Engineering a nanobody against a Halanaeroarchaeum DUF7513 protein

The target is a DUF7513 domain-containing protein from Halanaeroarchaeum, possibly just one domain of it: MTNSFLFGIGFRSKTPSFDPDQEIELMVTGKTDEGYIARVGDSILHIEDAPGGAVDTRIRARVIDFDDETHRGTARYIETIGESSF

The starting binder is a nanobody of 123 residues: QVQLQESGGGLVQAGGSLRLSCTASGRISGIRRMGWFRQAPGKEREFVATVIWRNGYTDYADSVKGRFTISRDNAKNTVYLQMNSLKPEDTAVYYCAASEGFYARRAESYQYWGQGTQVTVSS

In silico complex, binder last:
Amino acid sequence: MTNSFLFGIGFRSKTPSFDPDQEIELMVTGKTDEGYIARVGDSILHIEDAPGGAVDTRIRARVIDFDDETHRGTARYIETIGESSF
Amino acid sequence: QVQLQESGGGLVQAGGSLRLSCTASGRISGIRRMGWFRQAPGKEREFVATVIWRNGYTDYADSVKGRFTISRDNAKNTVYLQMNSLKPEDTAVYYCAASEGFYARRAESYQYWGQGTQVTVSS
């Protein structure tokens, strides 16, 4: 499902990259006026279709686009896996 | 600033096909995606399809999946909407839209709009 070790596992990059169509697990870390985001190191994925109250939840999402130069991209929400306690 | 020009609308019988085109001009280097919205009389503008300029990823509203295909020609700065198996419910003004942002399905996420082209599907 995911080949990333970003949450609680050995972290190799401050600005990780993602490939389109990859399914990954993310922590939703915030919400802006435009929608929910997941920050992973200095990379940001904008989360499309996340349910209300998603901040601080762990989700599965499909990567739609990611720009390796800006380290910004979009992923589409698939499902909520759990909630973080801190 | 980006200008968008649609073409290809018209009148067609149910079950028929149309192909819409939209050409972008101006300062287009910041565009991340282009897509189509439509607005039927008395209804709000709704998402139809989008394509990501850089990687070709496409997304569709459920109501058009399997019938409509969006495609791009990066050399001509043009997107196309092939509309097959048209139904009277597809009657609407179709708007080409372009976005520099990260979200695809909401009209407020798109900064640039064409003037629209009418598609009318008769029964």

The site consists mostly of β-strands. It includes the target's hydrophobic Ile47 and Ile64, the polar His46 and Thr74, and the acidic Glu34, Glu48 and Asp65. The binder's CDR2 loop lies beside target Ile64 and Asp65, and its CDR3 loop covers the region around target His46 and Glu48. Residues are numbered sequentially along each chain, not by an antibody scheme.

All structures are computed models, and all binding outcomes are predictions drawn from them. Each step changes the parent, the best binder so far.

1. Phe102Ser replaces a CDR3 ring that rests against target His46, Arg72 and Gly73, at a residue whose backbone hydrogen-bonds to Thr74. Against the parent, predicted binding is far worse. The variant has no reliable placement on the target, probably because serine is too small to cover the surface beneath the ring.

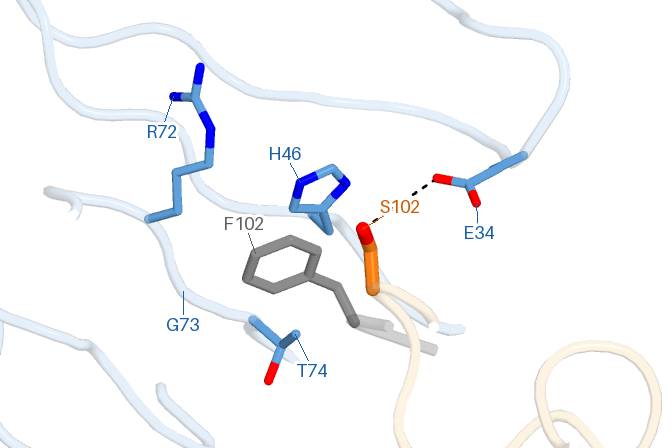
Phe102Ser, with the old side chain in gray, the new one in orange, and target residues including His46, Arg72, Gly73 and Thr74 in blue. In every panel, a dashed line is a polar contact in that particular model; the text counts only contacts that most of the models share.

2. Tyr103Phe removes the hydroxyl from a CDR3 residue that contacts target Glu34, Gly35, His46, Ile47 and Glu48 and hydrogen-bonds to the backbone of Tyr36. When this change enters the binder, predicted affinity falls sharply. No convincing complex forms in the model. Since the ring remains, the hydroxyl appears important for anchoring it.

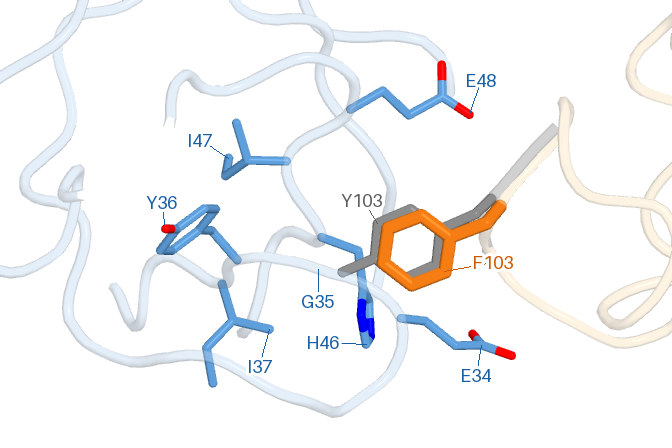
Tyr103Phe among target Glu34, Gly35, Tyr36, His46 and Glu48.

3. Ile52Val shortens a CDR2 side chain that touches target Ile64 and Asp65. The sequence containing it is predicted to bind more tightly and becomes the parent. Valine keeps only the Asp65 contact, so the contacts do not explain the gain.

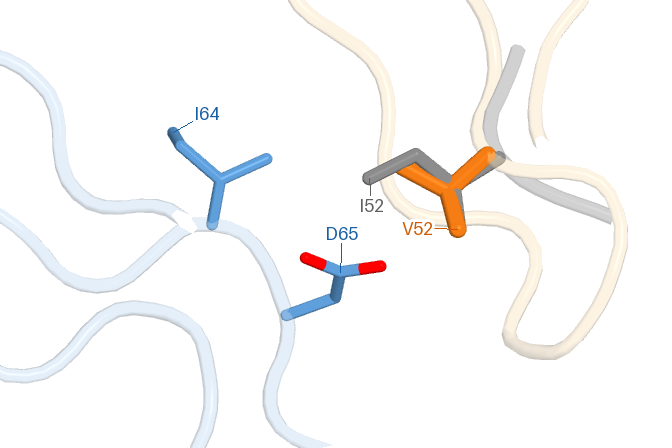
Ile52Val beside target Ile64 and Asp65.

4. Val52Met/Asn55Arg lengthens two CDR2 side chains. Val52 rests on target Asp65, while Asn55 only grazes target Pro20, Ile64 and Asp65. The variant's affinity is estimated to be far below the parent's. Its position on the target is uncertain. Crowding is a plausible cause, but either change could be responsible.

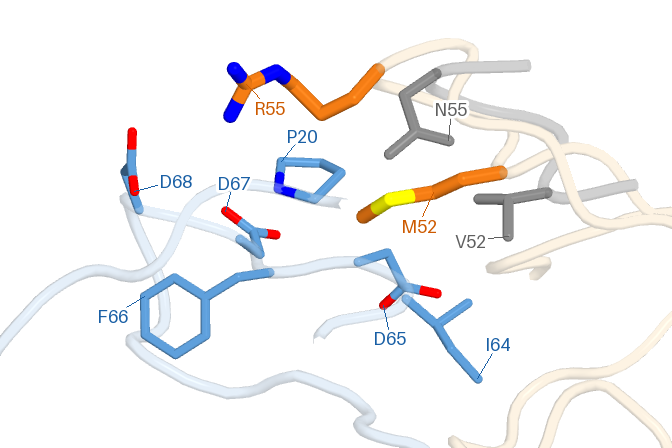
Val52Met/Asn55Arg near target Pro20, Ile64, Asp65 and Asp67.

5. Arg33Phe/Ser109Asp replaces a CDR1 arginine that forms a salt bridge with target Asp65 and a CDR3 serine that has no lasting contact. Relative to the parent, the variant is expected to bind better, and both changes are carried forward. Phe33 lies against target Thr74, while Asp109 sits near the like charge of target Glu48. Binder Val52 now reaches target Ile64, and target Asp65 gains a salt bridge from binder Arg54 and a hydrogen bond from binder Asn55. A better-seated CDR2 may explain the gain, which cannot be assigned to either change alone.

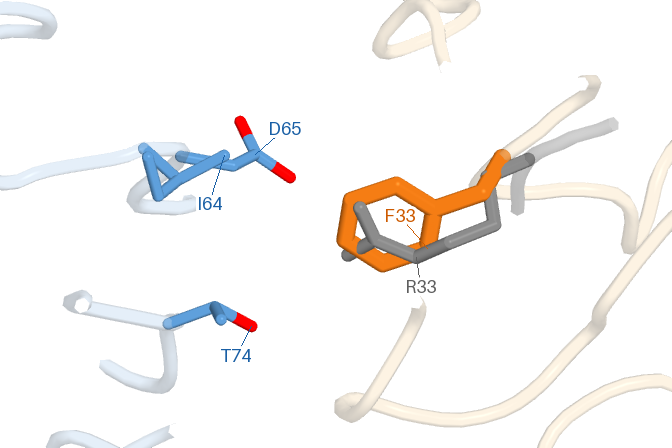
Arg33Phe with target Ile64, Asp65 and Thr74.

6. Tyr103Met puts a flexible chain in place of the ring that reaches from target Glu34 to Glu48 and bonds to the Tyr36 backbone. The variant is dropped, with far weaker predicted binding. Methionine touches only target Ile47 and Glu48. Binder Phe33 also leaves target Thr74, and binder Arg106 loses its hydrogen bond to the target's Glu34 backbone, suggesting that tyrosine steadies the wider interface.

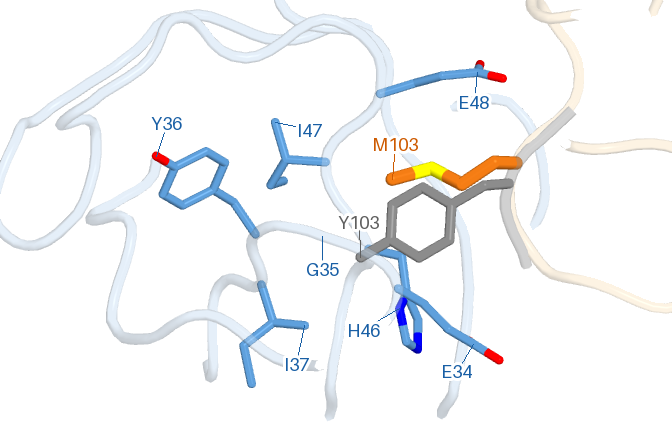
Tyr103Met among target Glu34, Tyr36, His46, Ile47 and Glu48.

7. Tyr103Arg exchanges the same tyrosine, with its broad packing and bond to target Tyr36, for a long, charged hydrogen-bond donor. The computed result is far worse than the parent's. Arginine keeps much of the packing and bonds to target His46 and the backbones of Glu34 and Tyr36, but it misses Ile47, and binder Arg106 again loses its bond. Hydrogen bonding without the flat ring is apparently insufficient.

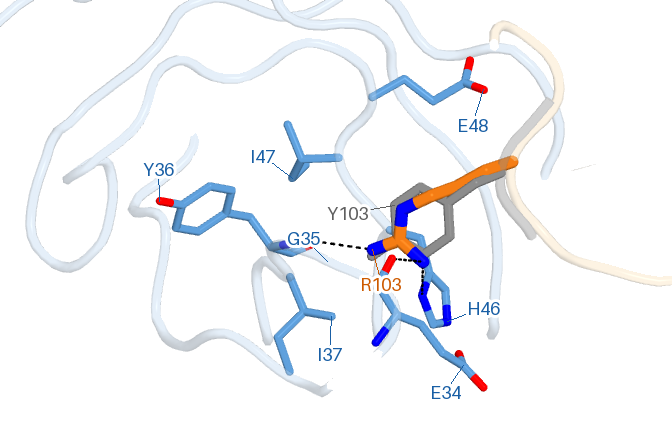
Tyr103Arg among target Glu34, Gly35, Tyr36, His46 and Ile47.

8. Ala104Thr/Arg106His alters two CDR3 residues. The backbone of Ala104 hydrogen-bonds to target Glu48, and Arg106 bonds to the backbone of target Glu34. With these changes in the binder, predicted affinity drops steeply. The model finds no dependable pose. Branched threonine may crowd the loop, or histidine may lack arginine's reach.

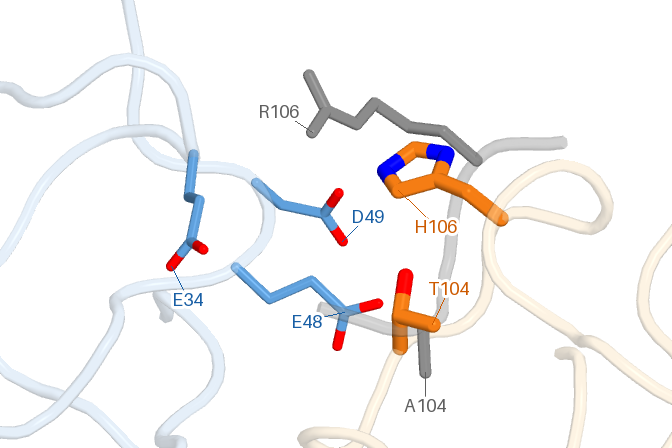
Ala104Thr/Arg106His near target Glu34, Glu48 and Asp49.

9. Ala104Asp adds a carboxylate to the residue whose backbone bonds to target Glu48. This sequence is predicted to bind much more loosely. Its docking is uncertain, and likely causes are repulsion from Glu48 and extra bulk where the backbone must approach closely.

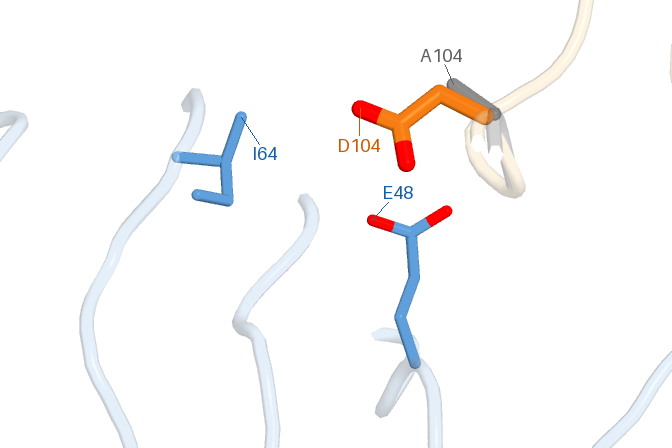
Ala104Asp laid onto the parent's pose, with target Glu48 and Ile64.

10. Phe102Ser/Tyr103Phe removes both the ring lying on target His46, Arg72 and Gly73 and the hydroxyl bonded to target Tyr36. Estimated affinity is much lower than the parent's. No well-defined complex emerges. Each change is damaging alone in steps 1 and 2, and neither appears to compensate for the other.

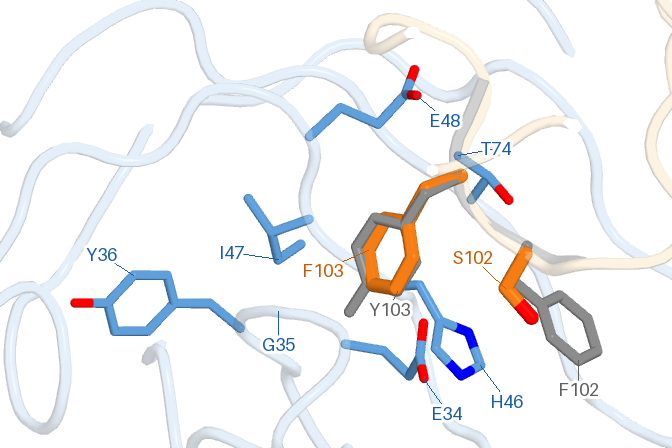
Phe102Ser/Tyr103Phe laid onto the parent's pose, with target Glu34, Tyr36, His46, Glu48 and Thr74.

11. Phe102Ser/Arg106Met removes the same ring from target His46, Arg72 and Gly73, along with the arginine bonded to the target's Glu34 backbone. Relative to the parent, the variant is expected to bind far worse. It cannot be placed reliably. Phe102Ser could account for this alone, so the step says little about methionine at position 106.

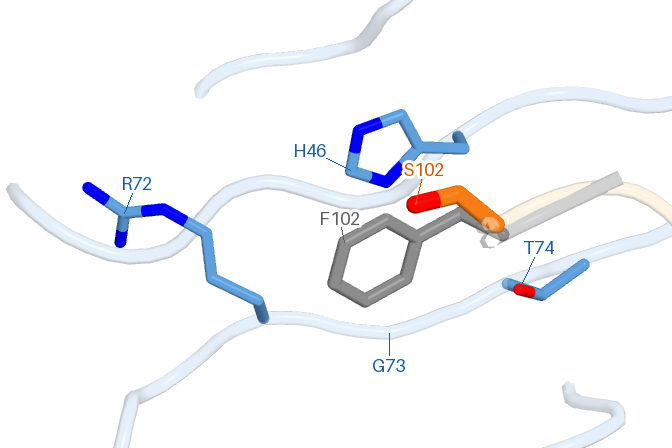
Phe102Ser laid onto the parent's pose, with target His46, Arg72, Gly73 and Thr74.

12. Asp59Asn/Phe102Trp neutralizes a CDR2 aspartate and enlarges the ring beside target His46, Arg72 and Gly73. Asp59 packs against target Arg76 and forms a salt bridge with it, close to the like charge of target Glu48. The variant is set aside, as its modeled binding is far weaker. Its pose is unresolved, and the cause could be the lost charge, an oversized ring, or both.

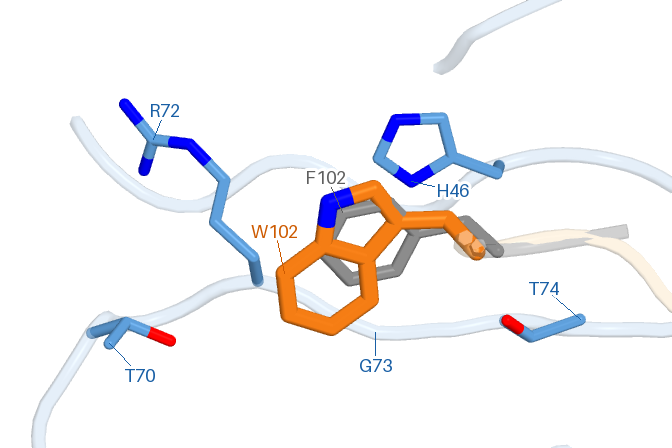
Phe102Trp laid onto the parent's pose, with target His46, Thr70, Arg72, Gly73 and Thr74.

13. Asn55Ser shortens the CDR2 residue that now hydrogen-bonds to target Asp65. Against the parent, predicted binding is better, and the variant takes its place. Ser55 makes no persistent contact, binder Arg54 loses a hydrogen bond to the target's Phe66 backbone, and binder Tyr103 stops packing against target Glu48. These losses do not explain the improvement, though a smaller residue may suit the loop itself.

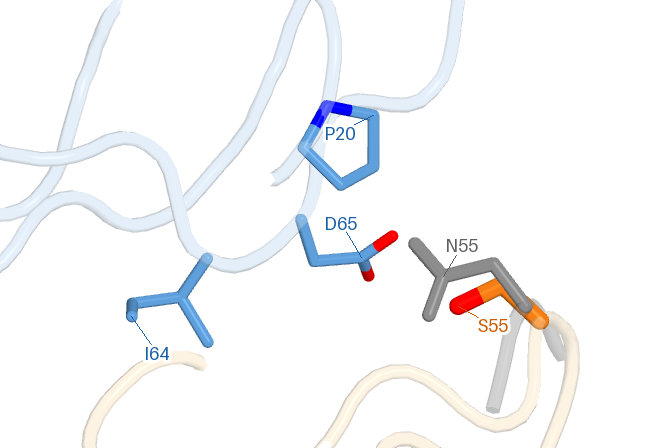
Asn55Ser near target Pro20, Ile64 and Asp65.

14. Ser55His/Asp59Ile enlarges a serine that has no regular partner and replaces the aspartate that pairs with target Arg76 and now also touches Ile64. When both enter the binder, predicted affinity falls a long way. The model settles on no clear arrangement. Loss of the salt bridge is a likely contributor, although the bulk of histidine may also matter.

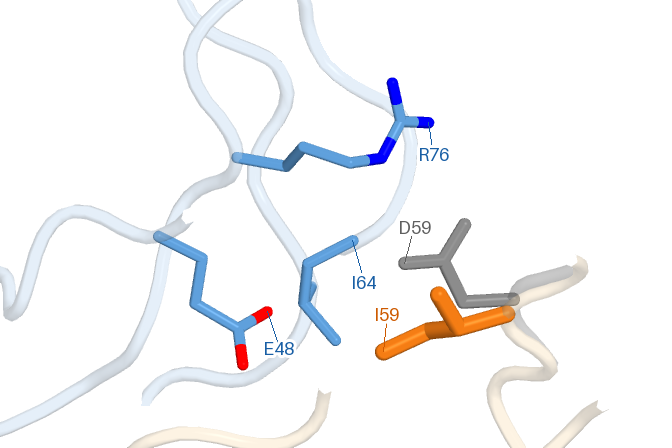
Asp59Ile laid onto the parent's pose, with target Glu48, Ile64 and Arg76.

15. Asp59Leu changes that aspartate alone, putting a nonpolar side chain where it contacts target Ile64 and Arg76. The resulting sequence is predicted to bind far more loosely. Leucine keeps only the Ile64 contact, and the binder shifts. Its Phe33 leaves target Thr74, and its Tyr103 loses a hydrogen bond that the parent makes to the target's Gly35 backbone. The salt bridge probably helps to orient the whole nanobody.

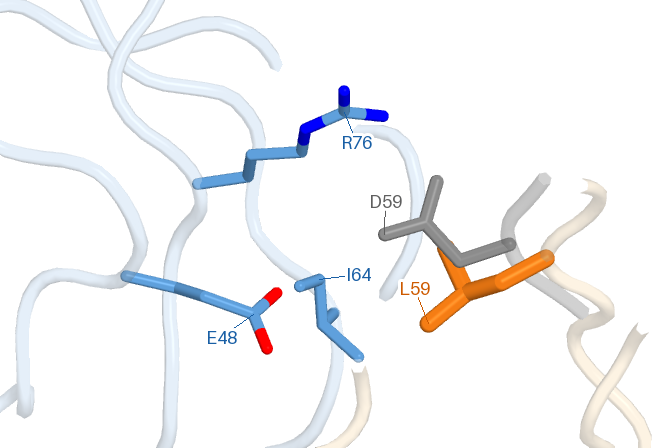
Asp59Leu with target Glu48, Ile64 and Arg76.

16. Tyr57His shrinks a CDR2 ring that lies on target Pro20, Asp21 and Ile64 and hydrogen-bonds to Asp21. The variant's affinity is estimated to be far lower than the parent's. Histidine touches only Pro20, apparently being too short to span the patch. Binder Tyr103 regains contact with target Glu48 but loses its bond to Gly35.

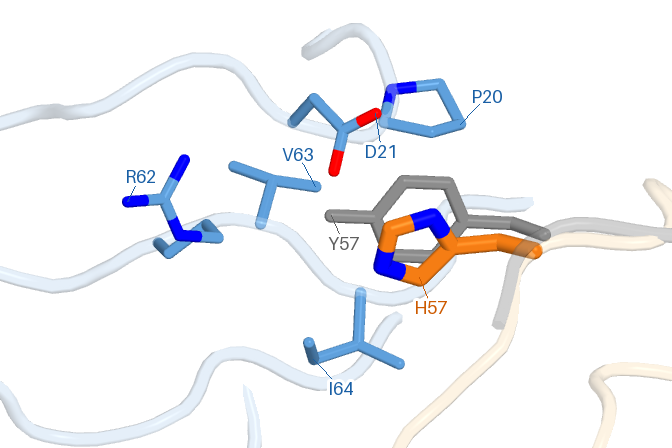
Tyr57His with target Pro20, Asp21, Arg62 and Ile64.

17. Asp59Gln substitutes a neutral amide for the carboxylate paired with target Arg76, near Glu48 and Ile64. Relative to the parent, it is expected to bind worse. Glutamine hydrogen-bonds to both Glu48 and Arg76 and still touches Ile64, but the binder's contact with target Thr74 through Phe33 and its bond to target Gly35 are lost. The penalty is smaller than leucine's, suggesting that hydrogen bonds partly replace the salt bridge.

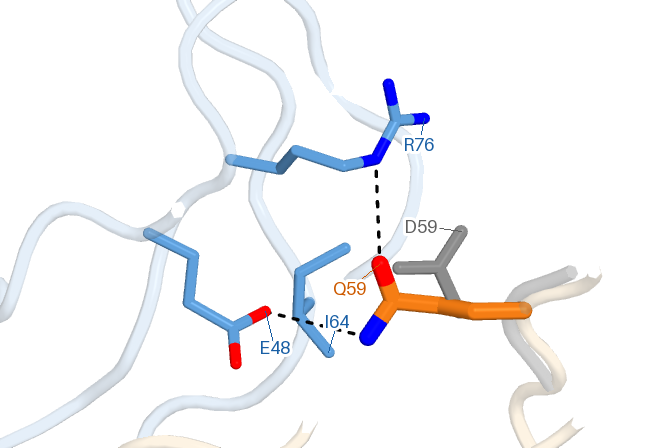
Asp59Gln with target Glu48, Ile64 and Arg76.

18. Tyr57Leu puts an aliphatic side chain in place of the tyrosine that covers target Pro20, Asp21 and Ile64. The variant is dropped, with much poorer predicted binding. Leucine touches Asp21 and Ile64 but loses Pro20 and the hydrogen bond. The binder gains some packing elsewhere, but its Arg105 leaves target Arg76 and its Tyr103 loses the bond to target Gly35. As with histidine, the missing bond to Asp21 and the reduced coverage are likely causes.

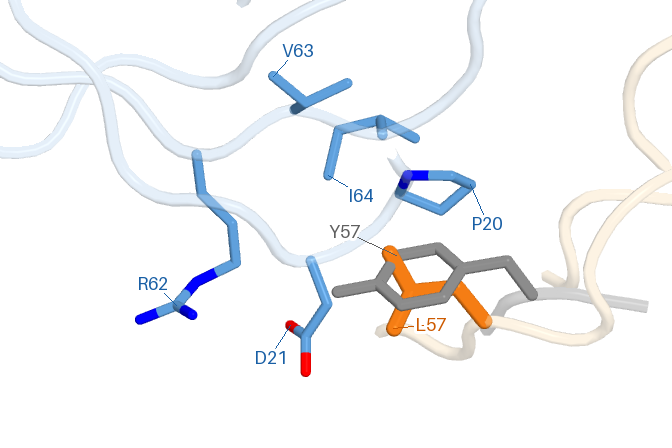
Tyr57Leu with target Pro20, Asp21, Arg62 and Ile64.

19. Phe102Met offers a flexible hydrophobic chain in place of the ring on target His46, Arg72 and Gly73. Computed binding is worse, and the parent stands. Methionine keeps these contacts and the backbone bond to target Thr74, and binder Tyr103 regains target Glu48. The loss is milder than with serine, so hydrophobic bulk probably does part of the work, with a flat ring fitting better.

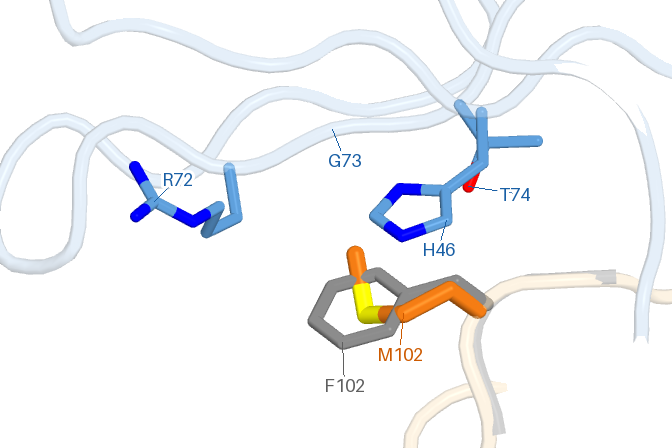
Phe102Met with target His46, Arg72, Gly73 and Thr74.

The best design carries Arg33Phe/Ile52Val/Asn55Ser/Ser109Asp. Its interface is modeled with confidence, and it is predicted to bind far better than the starting nanobody. Its sequence is: QVQLQESGGGLVQAGGSLRLSCTASGRISGIRFMGWFRQAPGKEREFVATVVWRSGYTDYADSVKGRFTISRDNAKNTVYLQMNSLKPEDTAVYYCAASEGFYARRAEDYQYWGQGTQVTVSS

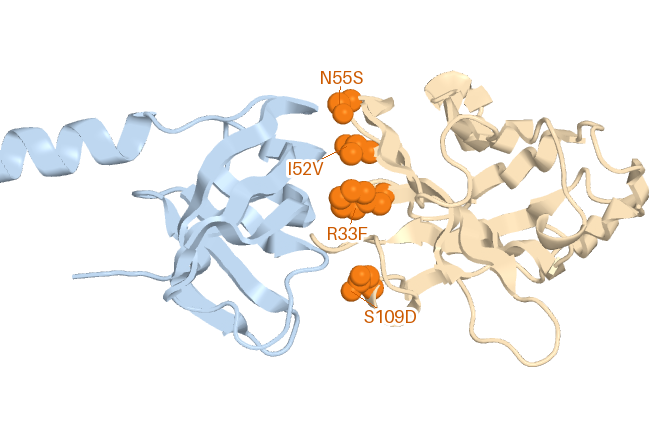
The whole final complex, with the target in pale blue, the binder in pale orange, and side chains that differ from the start as orange spheres.

The predictions favor a binder anchored by aromatic residues in CDR3. Position 102 does best with phenylalanine against target His46, Arg72 and Gly73. Position 103 calls for tyrosine, which combines ring packing with hydrogen bonds to the target backbone at Gly35 and Tyr36. A small alanine suits position 104, where the binder's backbone meets target Glu48. In CDR2, the predictions favor tyrosine at 57, spanning target Pro20, Asp21 and Ile64, and aspartate at 59, paired with target Arg76.

The predicted gains lie around these anchors: the smaller valine at 52 and serine at 55, and Phe33 together with Asp109. Binder Arg54 forms salt bridges with target Asp65 and Asp67, and binder Arg105 with target Asp49, although no step tests either arginine. The predictions argue against removing the anchoring rings or the Tyr103 hydroxyl, neutralizing Asp59, or placing an acid at 104. Larger residues at 52 and 55 and replacements for Arg106 also warrant caution, though the evidence against them comes only from paired changes.